# Designing a nanobody against a RelE/ParE family toxin

The target was a type II toxin-antitoxin system RelE/ParE family toxin from Corallococcus.

Target sequence: MSQSSARNRLVLPYRVHYAPPAWREVGRMSSEAFEALQQTLARLAERSKTHDSVAGPARHRVEGHDLELVYEKDPRASTLTLLAVTRLG

Starting nanobody, numbered sequentially along the chain: QVQLVESGGGLVQAGGSLRLSCAASGFTFGIIPYAWFRRAPGKEREFVAAIEVIDGRTFYTDSVKGRFTISRDHAKNTVSLQMNSLRPEDTAVYYCATLSAVSRKLYWGQGTRVTVSA

Here is the predicted structure of the unmutated complex.
Amino acid sequence: MSQSSARNRLVLPYRVHYAPPAWREVGRMSSEAFEALQQTLARLAERSKTHDSVAGPARHRVEGHDLELVYEKDPRASTLTLLAVTRLG
Amino acid sequence: QVQLVESGGGLVQAGGSLRLSCAASGFTFGIIPYAWFRRAPGKEREFVAAIEVIDGRTFYTDSVKGRFTISRDHAKNTVSLQMNSLRPEDTAVYYCATLSAVSRKLYWGQGTRVTVSA
């Protein structure tokens, strides 16, 4: 087994952290919205075959729940930080 | 079933200190972050502090930063909130909360009352 093959064997998802503004919204949302948020975060936290080299915060809308996420990936630390959650409607 | 029980609340004078504790049971697996929230009379519940399980990273709302410290005892599965330099504005019912990736639910304790008198 080569060294390059070894480094690819352990492709773990990003660990999710919540910044204070995100915790505030999590503490107020419905069970249904929270479940949708968790499913969306799990999908976003998956490692992609494409590069995850976006340097700044990214946005993602959760269809059907009127939520917008602001998050940031750090590939070196293997973390996804949820910076904010905004209710759109 | 999942249970969270807060303790350590009470009446304290401004400038004083309290240490809140949260005991969790009914969790057997998974990495579970913990958070403290509070609700002042007539206001919505607000975030106070959180701690991540794996790396111990902590987060605080601005109004308590430098005064409150969240910590965790892994062996006892408890979370504490050390509250120093208390102000009347810190008067609230304090709730422990935890987040289960398995059930995808946020669990709440029943709360412990903190009253800070001038």

All structures and outcomes here were computed, and none was tested by experiment.

## The CDR2 loop and Leu106 of CDR3

In the first trial, the Asp55→Leu substitution in CDR2 seemed to hurt predicted binding. Asp55 had only grazed the target's His17, and with leucine there the nanobody could not be placed reliably on the target. So light a contact did not explain the loss, although a polar side chain may have suited this spot better than a greasy one. The starting sequence remained the working design.

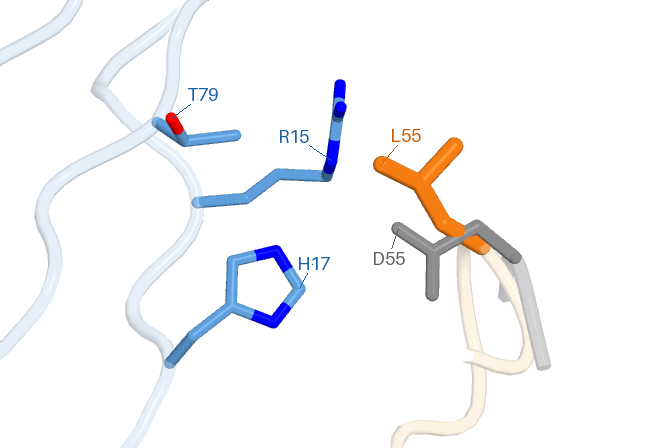
Asp55→Leu laid onto the earlier pose, with the old side chain in gray, the new one in orange, and target residues Arg15, His17 and Thr79 in blue. Throughout, dashed lines are the polar contacts of just the one model drawn; the text goes by what most predictions agree on, which may be fewer bonds.

The Leu106→Asp variant, modelled with the target, appeared to be a weaker binder and was dropped. Leu106, in CDR3, had rested against the target's Val26 and Phe34, whereas the variant had no well-defined binding position. Aspartate pays a high price for leaving water, and these nonpolar side chains probably offered it nothing in return.

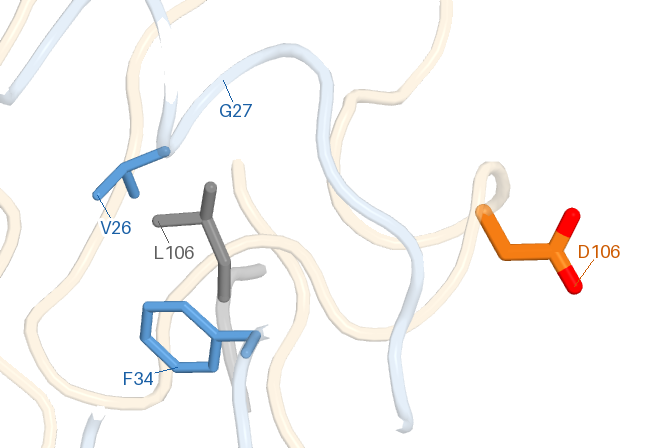
Leu106→Asp laid onto the earlier pose, beside target residues Val26, Gly27 and Phe34.

With Arg57→Lys installed, the nanobody was predicted to be a superior binder, and this became the working design. Arg57, in CDR2, had lain against the target's His17, while the lysine made no lasting contact with the target. The substitution kept the positive charge on a slimmer side chain, but the contacts gave no clear reason for the gain.

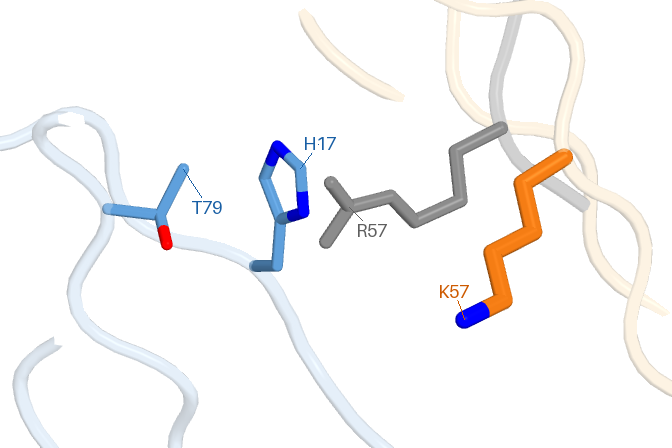
Arg57→Lys, shown with target residues His17 and Thr79.

Following Phe59→Asp, the nanobody was expected to bind less tightly, so Phe59 stayed. Both side chains at this CDR2 position touched the target's Pro20. An aromatic face stacks well on a proline ring, and a small charged group was probably a poor replacement. The contact survived, but its chemistry had changed.

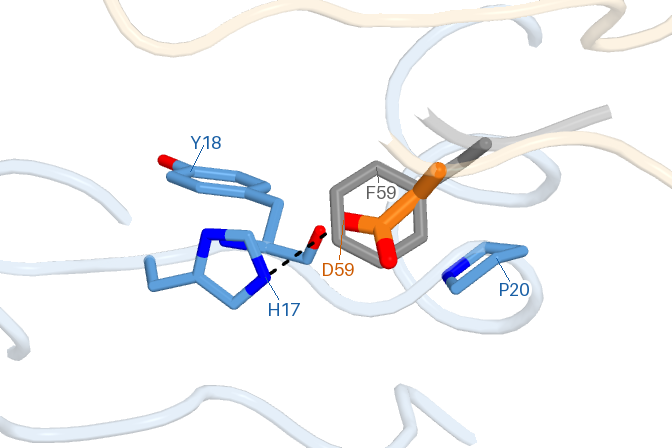
Phe59→Asp, shown with target residues His17, Tyr18 and Pro20.

## The target's helices, around Trp23 and Phe34

The binder bearing Ala50→Ile + Arg104→Lys was predicted to stick far worse than the working design and was discarded. Ala50, in CDR2, had sat against the target's Trp23, and Arg104, in CDR3, against its Gln38. No dependable complex emerged for the variant. Isoleucine may have crowded the tryptophan, or lysine may have lacked the broad, flat tip that arginine offered, but the trial could not separate these effects.

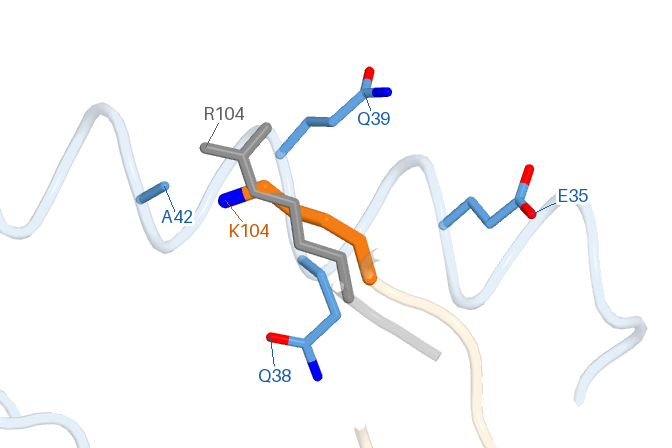
Arg104→Lys, shown with target residues Glu35, Gln38, Gln39 and Ala42.

Ile54→Gly + Leu106→Glu seemed to diminish computed affinity greatly, and neither was kept. Ile54, in CDR2, had only brushed the target's Arg15, while Leu106 had covered its Val26 and Phe34. The variant's position on the target was uncertain. A negative charge facing that nonpolar patch was a plausible cause, as with aspartate earlier, although glycine might also have loosened CDR2.

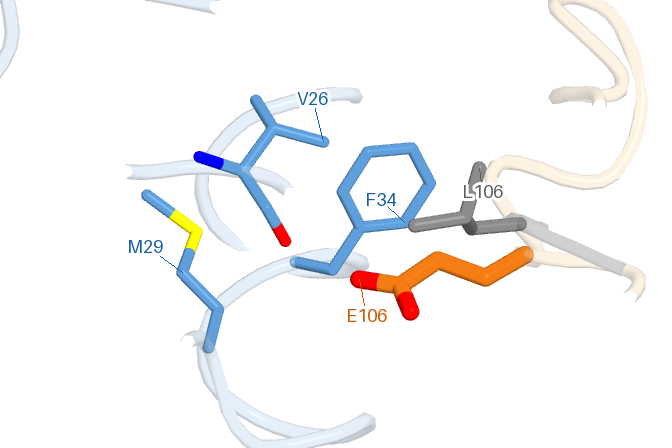
Leu106→Glu laid onto the earlier pose, beside target residues Val26, Met29 and Phe34.

The Lys105→Leu + Leu106→Tyr change seemed to hurt predicted binding badly and was set aside. Lys105, in CDR3, had skimmed the target's Phe34, next to where Leu106 met Val26 and Phe34. Afterwards the nanobody found no convincing fit. Tyrosine may have been too bulky or too polar at its tip, though the loss of the lysine could equally have mattered.

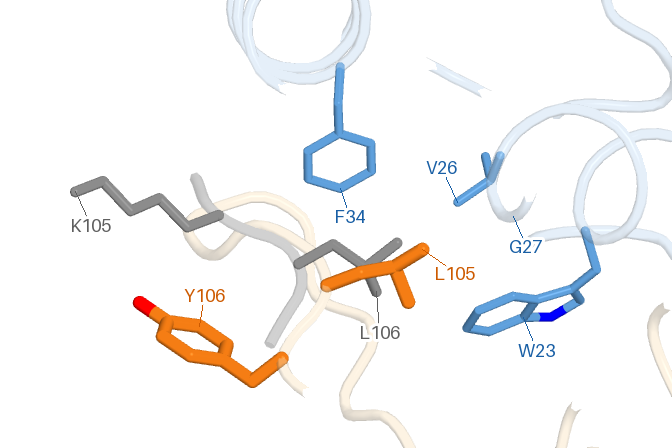
Lys105→Leu + Leu106→Tyr laid onto the earlier pose, beside target residues Trp23, Val26, Gly27 and Phe34.

Modelled in complex with the target, the Leu99→Asp variant appeared to be a much weaker binder, so Leu99 was retained. This CDR3 leucine had nestled against the target's Tyr18 and Phe34, and the aspartate variant could not be positioned with any certainty. The likely reason was that a short, charged side chain neither covered those aromatic rings nor tolerated burial between them.

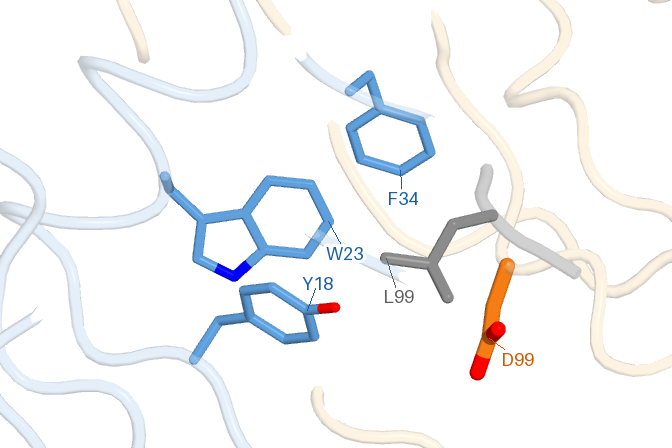
Leu99→Asp laid onto the earlier pose, beside target residues Tyr18, Trp23 and Phe34.

## The target's strands and Pro20

With Phe59→Trp + Ala101→Val installed, the nanobody was predicted to be a far superior binder, and both substitutions joined Lys57 in the working design. Phe59 had met only the target's Pro20. Trp59 kept that contact and spread across the target's His17, Tyr18, Ala19 and Thr81, while the binder's Glu52 gained a hydrogen bond to the backbone of Tyr18. Position 101, in CDR3, made no persistent contact as either alanine or valine.

The larger ring offered the more visible explanation, consistent with the loss seen for aspartate at position 59. However, neither substitution was tried alone, and valine might have contributed by shaping its loop.

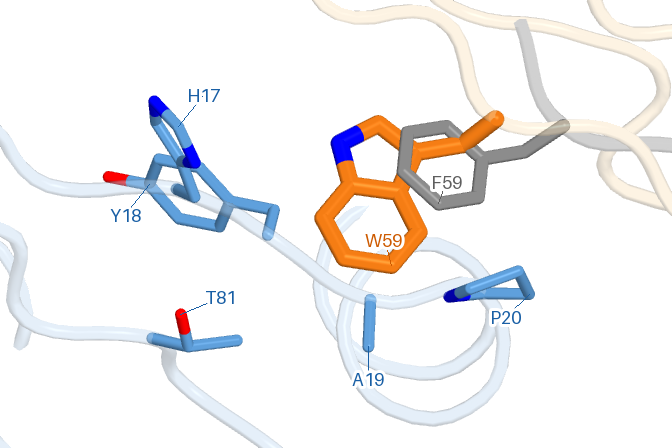
Phe59→Trp, shown with target residues His17, Tyr18, Ala19, Pro20 and Thr81.

## The CDR3 loop

Following Arg104→Gly, the nanobody was expected to bind much less tightly, and the arginine stayed. Arg104 had stretched along the target's helical residues Glu35, Gln38 and Gln39, whereas glycine scarcely reached its Phe34. Elsewhere, the binder's Glu52 lost its hydrogen bond, Leu106 left the target's Val26, and framework residue Trp108 left the target's Gly27. These scattered losses suggested that the long arginine helped to seat the whole nanobody.

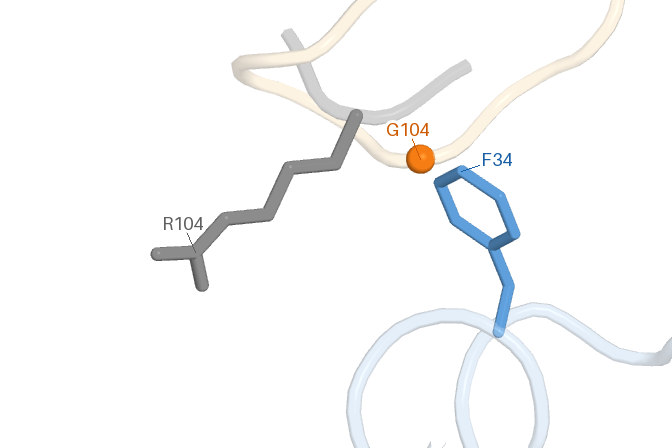
Arg104→Gly, with the old binder laid onto the new pose beside the target's Phe34.

The binder bearing Leu106→Gly was predicted to hold the target far worse than the working design and was not kept. Glycine left no side chain to cover the target's Val26 and Phe34, and no reliable binding arrangement was found. Because no charge had been introduced, this trial suggested that leucine's nonpolar bulk, and perhaps its firmer backbone, mattered in their own right.

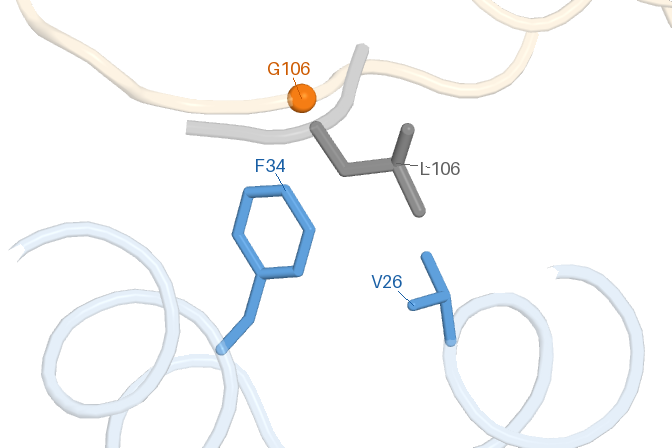
Leu106→Gly laid onto the earlier pose, beside target residues Val26 and Phe34.

Lys105→Ile seemed to diminish modelled affinity sharply, leaving the working design unchanged. Both side chains made only glancing contact with the target's Phe34, so the local contacts did not explain the result. Farther away, the binder's Glu52 lost its hydrogen bond, and its Trp59 and Arg104 parted from the target's Thr81 and Gln39, respectively. Isoleucine, which branches close to the backbone, may have reshaped CDR3 and shifted the nanobody.

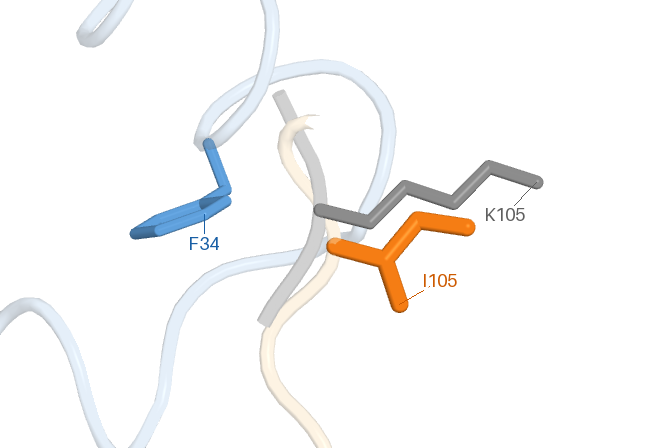
Lys105→Ile, shown with the target's Phe34.

The Leu99→Gly change seemed to hurt predicted binding severely and was dropped. Leucine had pressed against the target's Tyr18 and Phe34, while glycine kept no stable contact. Together with the aspartate result, this implied that the space beside these rings needed to be filled by a nonpolar side chain.

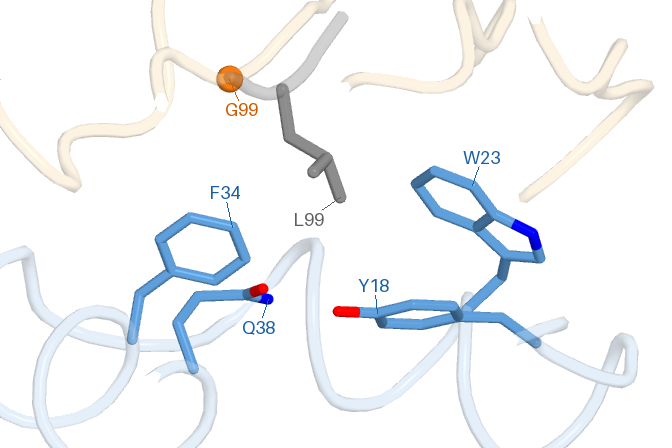
Leu99→Gly, shown with target residues Tyr18, Trp23, Phe34 and Gln38.

The Lys105→Arg + Leu106→Gly variant, modelled with the target, appeared to be a much weaker binder and was discarded. Lys105 had lightly touched the target's Phe34, and Leu106 had lain on its Val26 and Phe34, but the variant had no trustworthy placement. Leu106→Gly alone had already caused a large predicted loss. Arginine did not rescue it, and its own effect remained unknown.

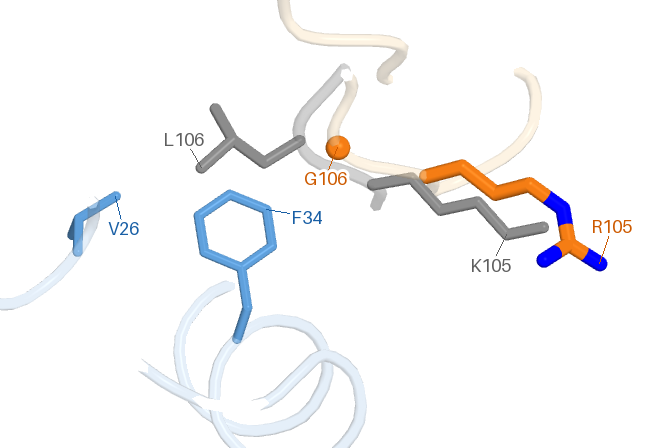
Lys105→Arg + Leu106→Gly laid onto the earlier pose, beside target residues Val26 and Phe34.

With Leu99→Met installed, the nanobody was predicted to be a better binder, and it became the working design. Methionine kept leucine's contacts with the target's Tyr18 and Phe34 and also reached its Trp23, although the binder's Trp59 lost touch with the target's His17. A longer, flexible side chain with a polarizable sulfur probably fitted this aromatic cluster more closely.

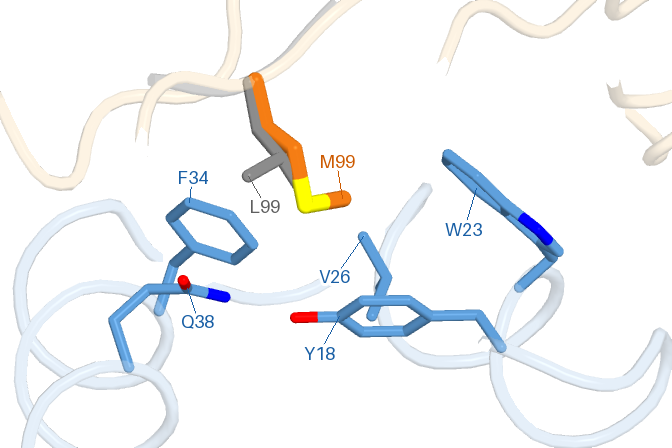
Leu99→Met, shown with target residues Tyr18, Trp23, Val26, Phe34 and Gln38.

## The polar edges of the interface

Following Asp55→Leu + Arg104→Ser, the nanobody was expected to bind far less tightly, and neither substitution was kept. In the working design, Asp55 now formed a salt bridge with the target's Arg15 and a hydrogen bond with its His17, whereas leucine merely grazed Arg15. Arg104 had spanned the target's Glu35, Gln38 and Gln39, but serine met only Gln38. The binder's Ile54, Lys57 and Trp59 also lost contact with the target's Arg15, His17 and Ala19, respectively. Both substituted positions had been sensitive in earlier trials, so both may have contributed.

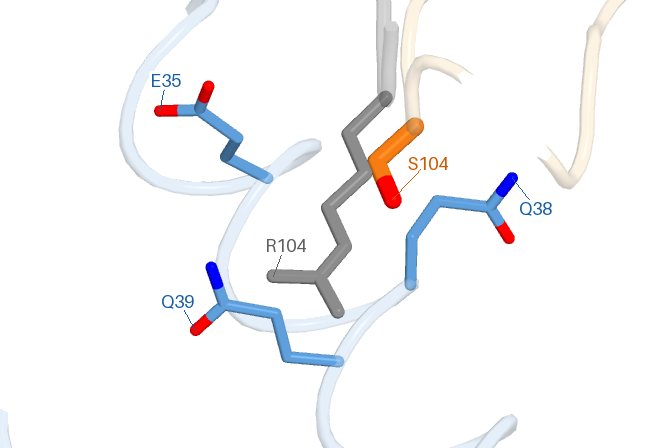
Arg104→Ser, shown with target residues Glu35, Gln38 and Gln39.

## The interface as a whole

The best design carried Arg57→Lys + Phe59→Trp + Leu99→Met + Ala101→Val. It was predicted to bind far better than the starting nanobody, although its interface was modelled with only moderate confidence.

Final sequence: QVQLVESGGGLVQAGGSLRLSCAASGFTFGIIPYAWFRRAPGKEREFVAAIEVIDGKTWYTDSVKGRFTISRDHAKNTVSLQMNSLRPEDTAVYYCATMSVVSRKLYWGQGTRVTVSA

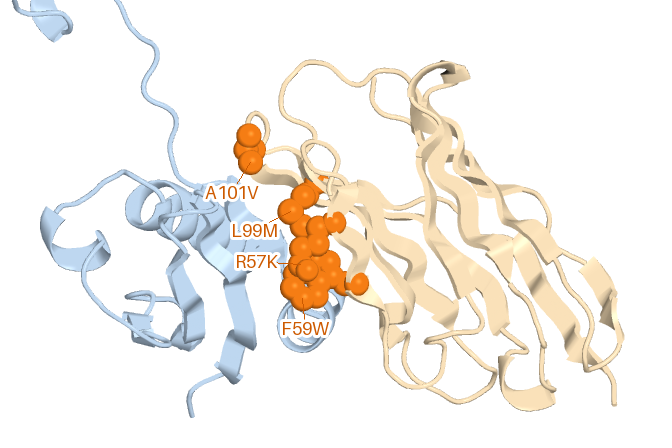
The final complex, with the target in pale blue, the binder in pale orange and the side chains that differed from the start as orange spheres.

The predictions favored a binder that covered the target's Tyr18, Pro20, Trp23, Val26 and Phe34 with well-fitted nonpolar side chains. That meant methionine over leucine at binder position 99, leucine at 106 and an aromatic ring at 59, with the best result from tryptophan accompanied by Val101. The binder's Pro33, Ala35, Phe37, Phe47 and Ala50 surrounded the target's Trp23, although none was varied alone.

At the edges, the predictions favored charged binder residues: Asp55 facing the target's Arg15 and His17, and a long Arg104 along its Glu35, Gln38 and Gln39. They also preferred lysine to arginine at 57 and to isoleucine at 105, despite limited direct contact.

The substitutions to avoid, by these predictions, were aspartate at binder positions 59, 99 or 106, glycine at 99, 104 or 106, leucine at 55 and isoleucine at 105. Extra bulk at 50 or 106 was also suspect, although it was tried only alongside other substitutions.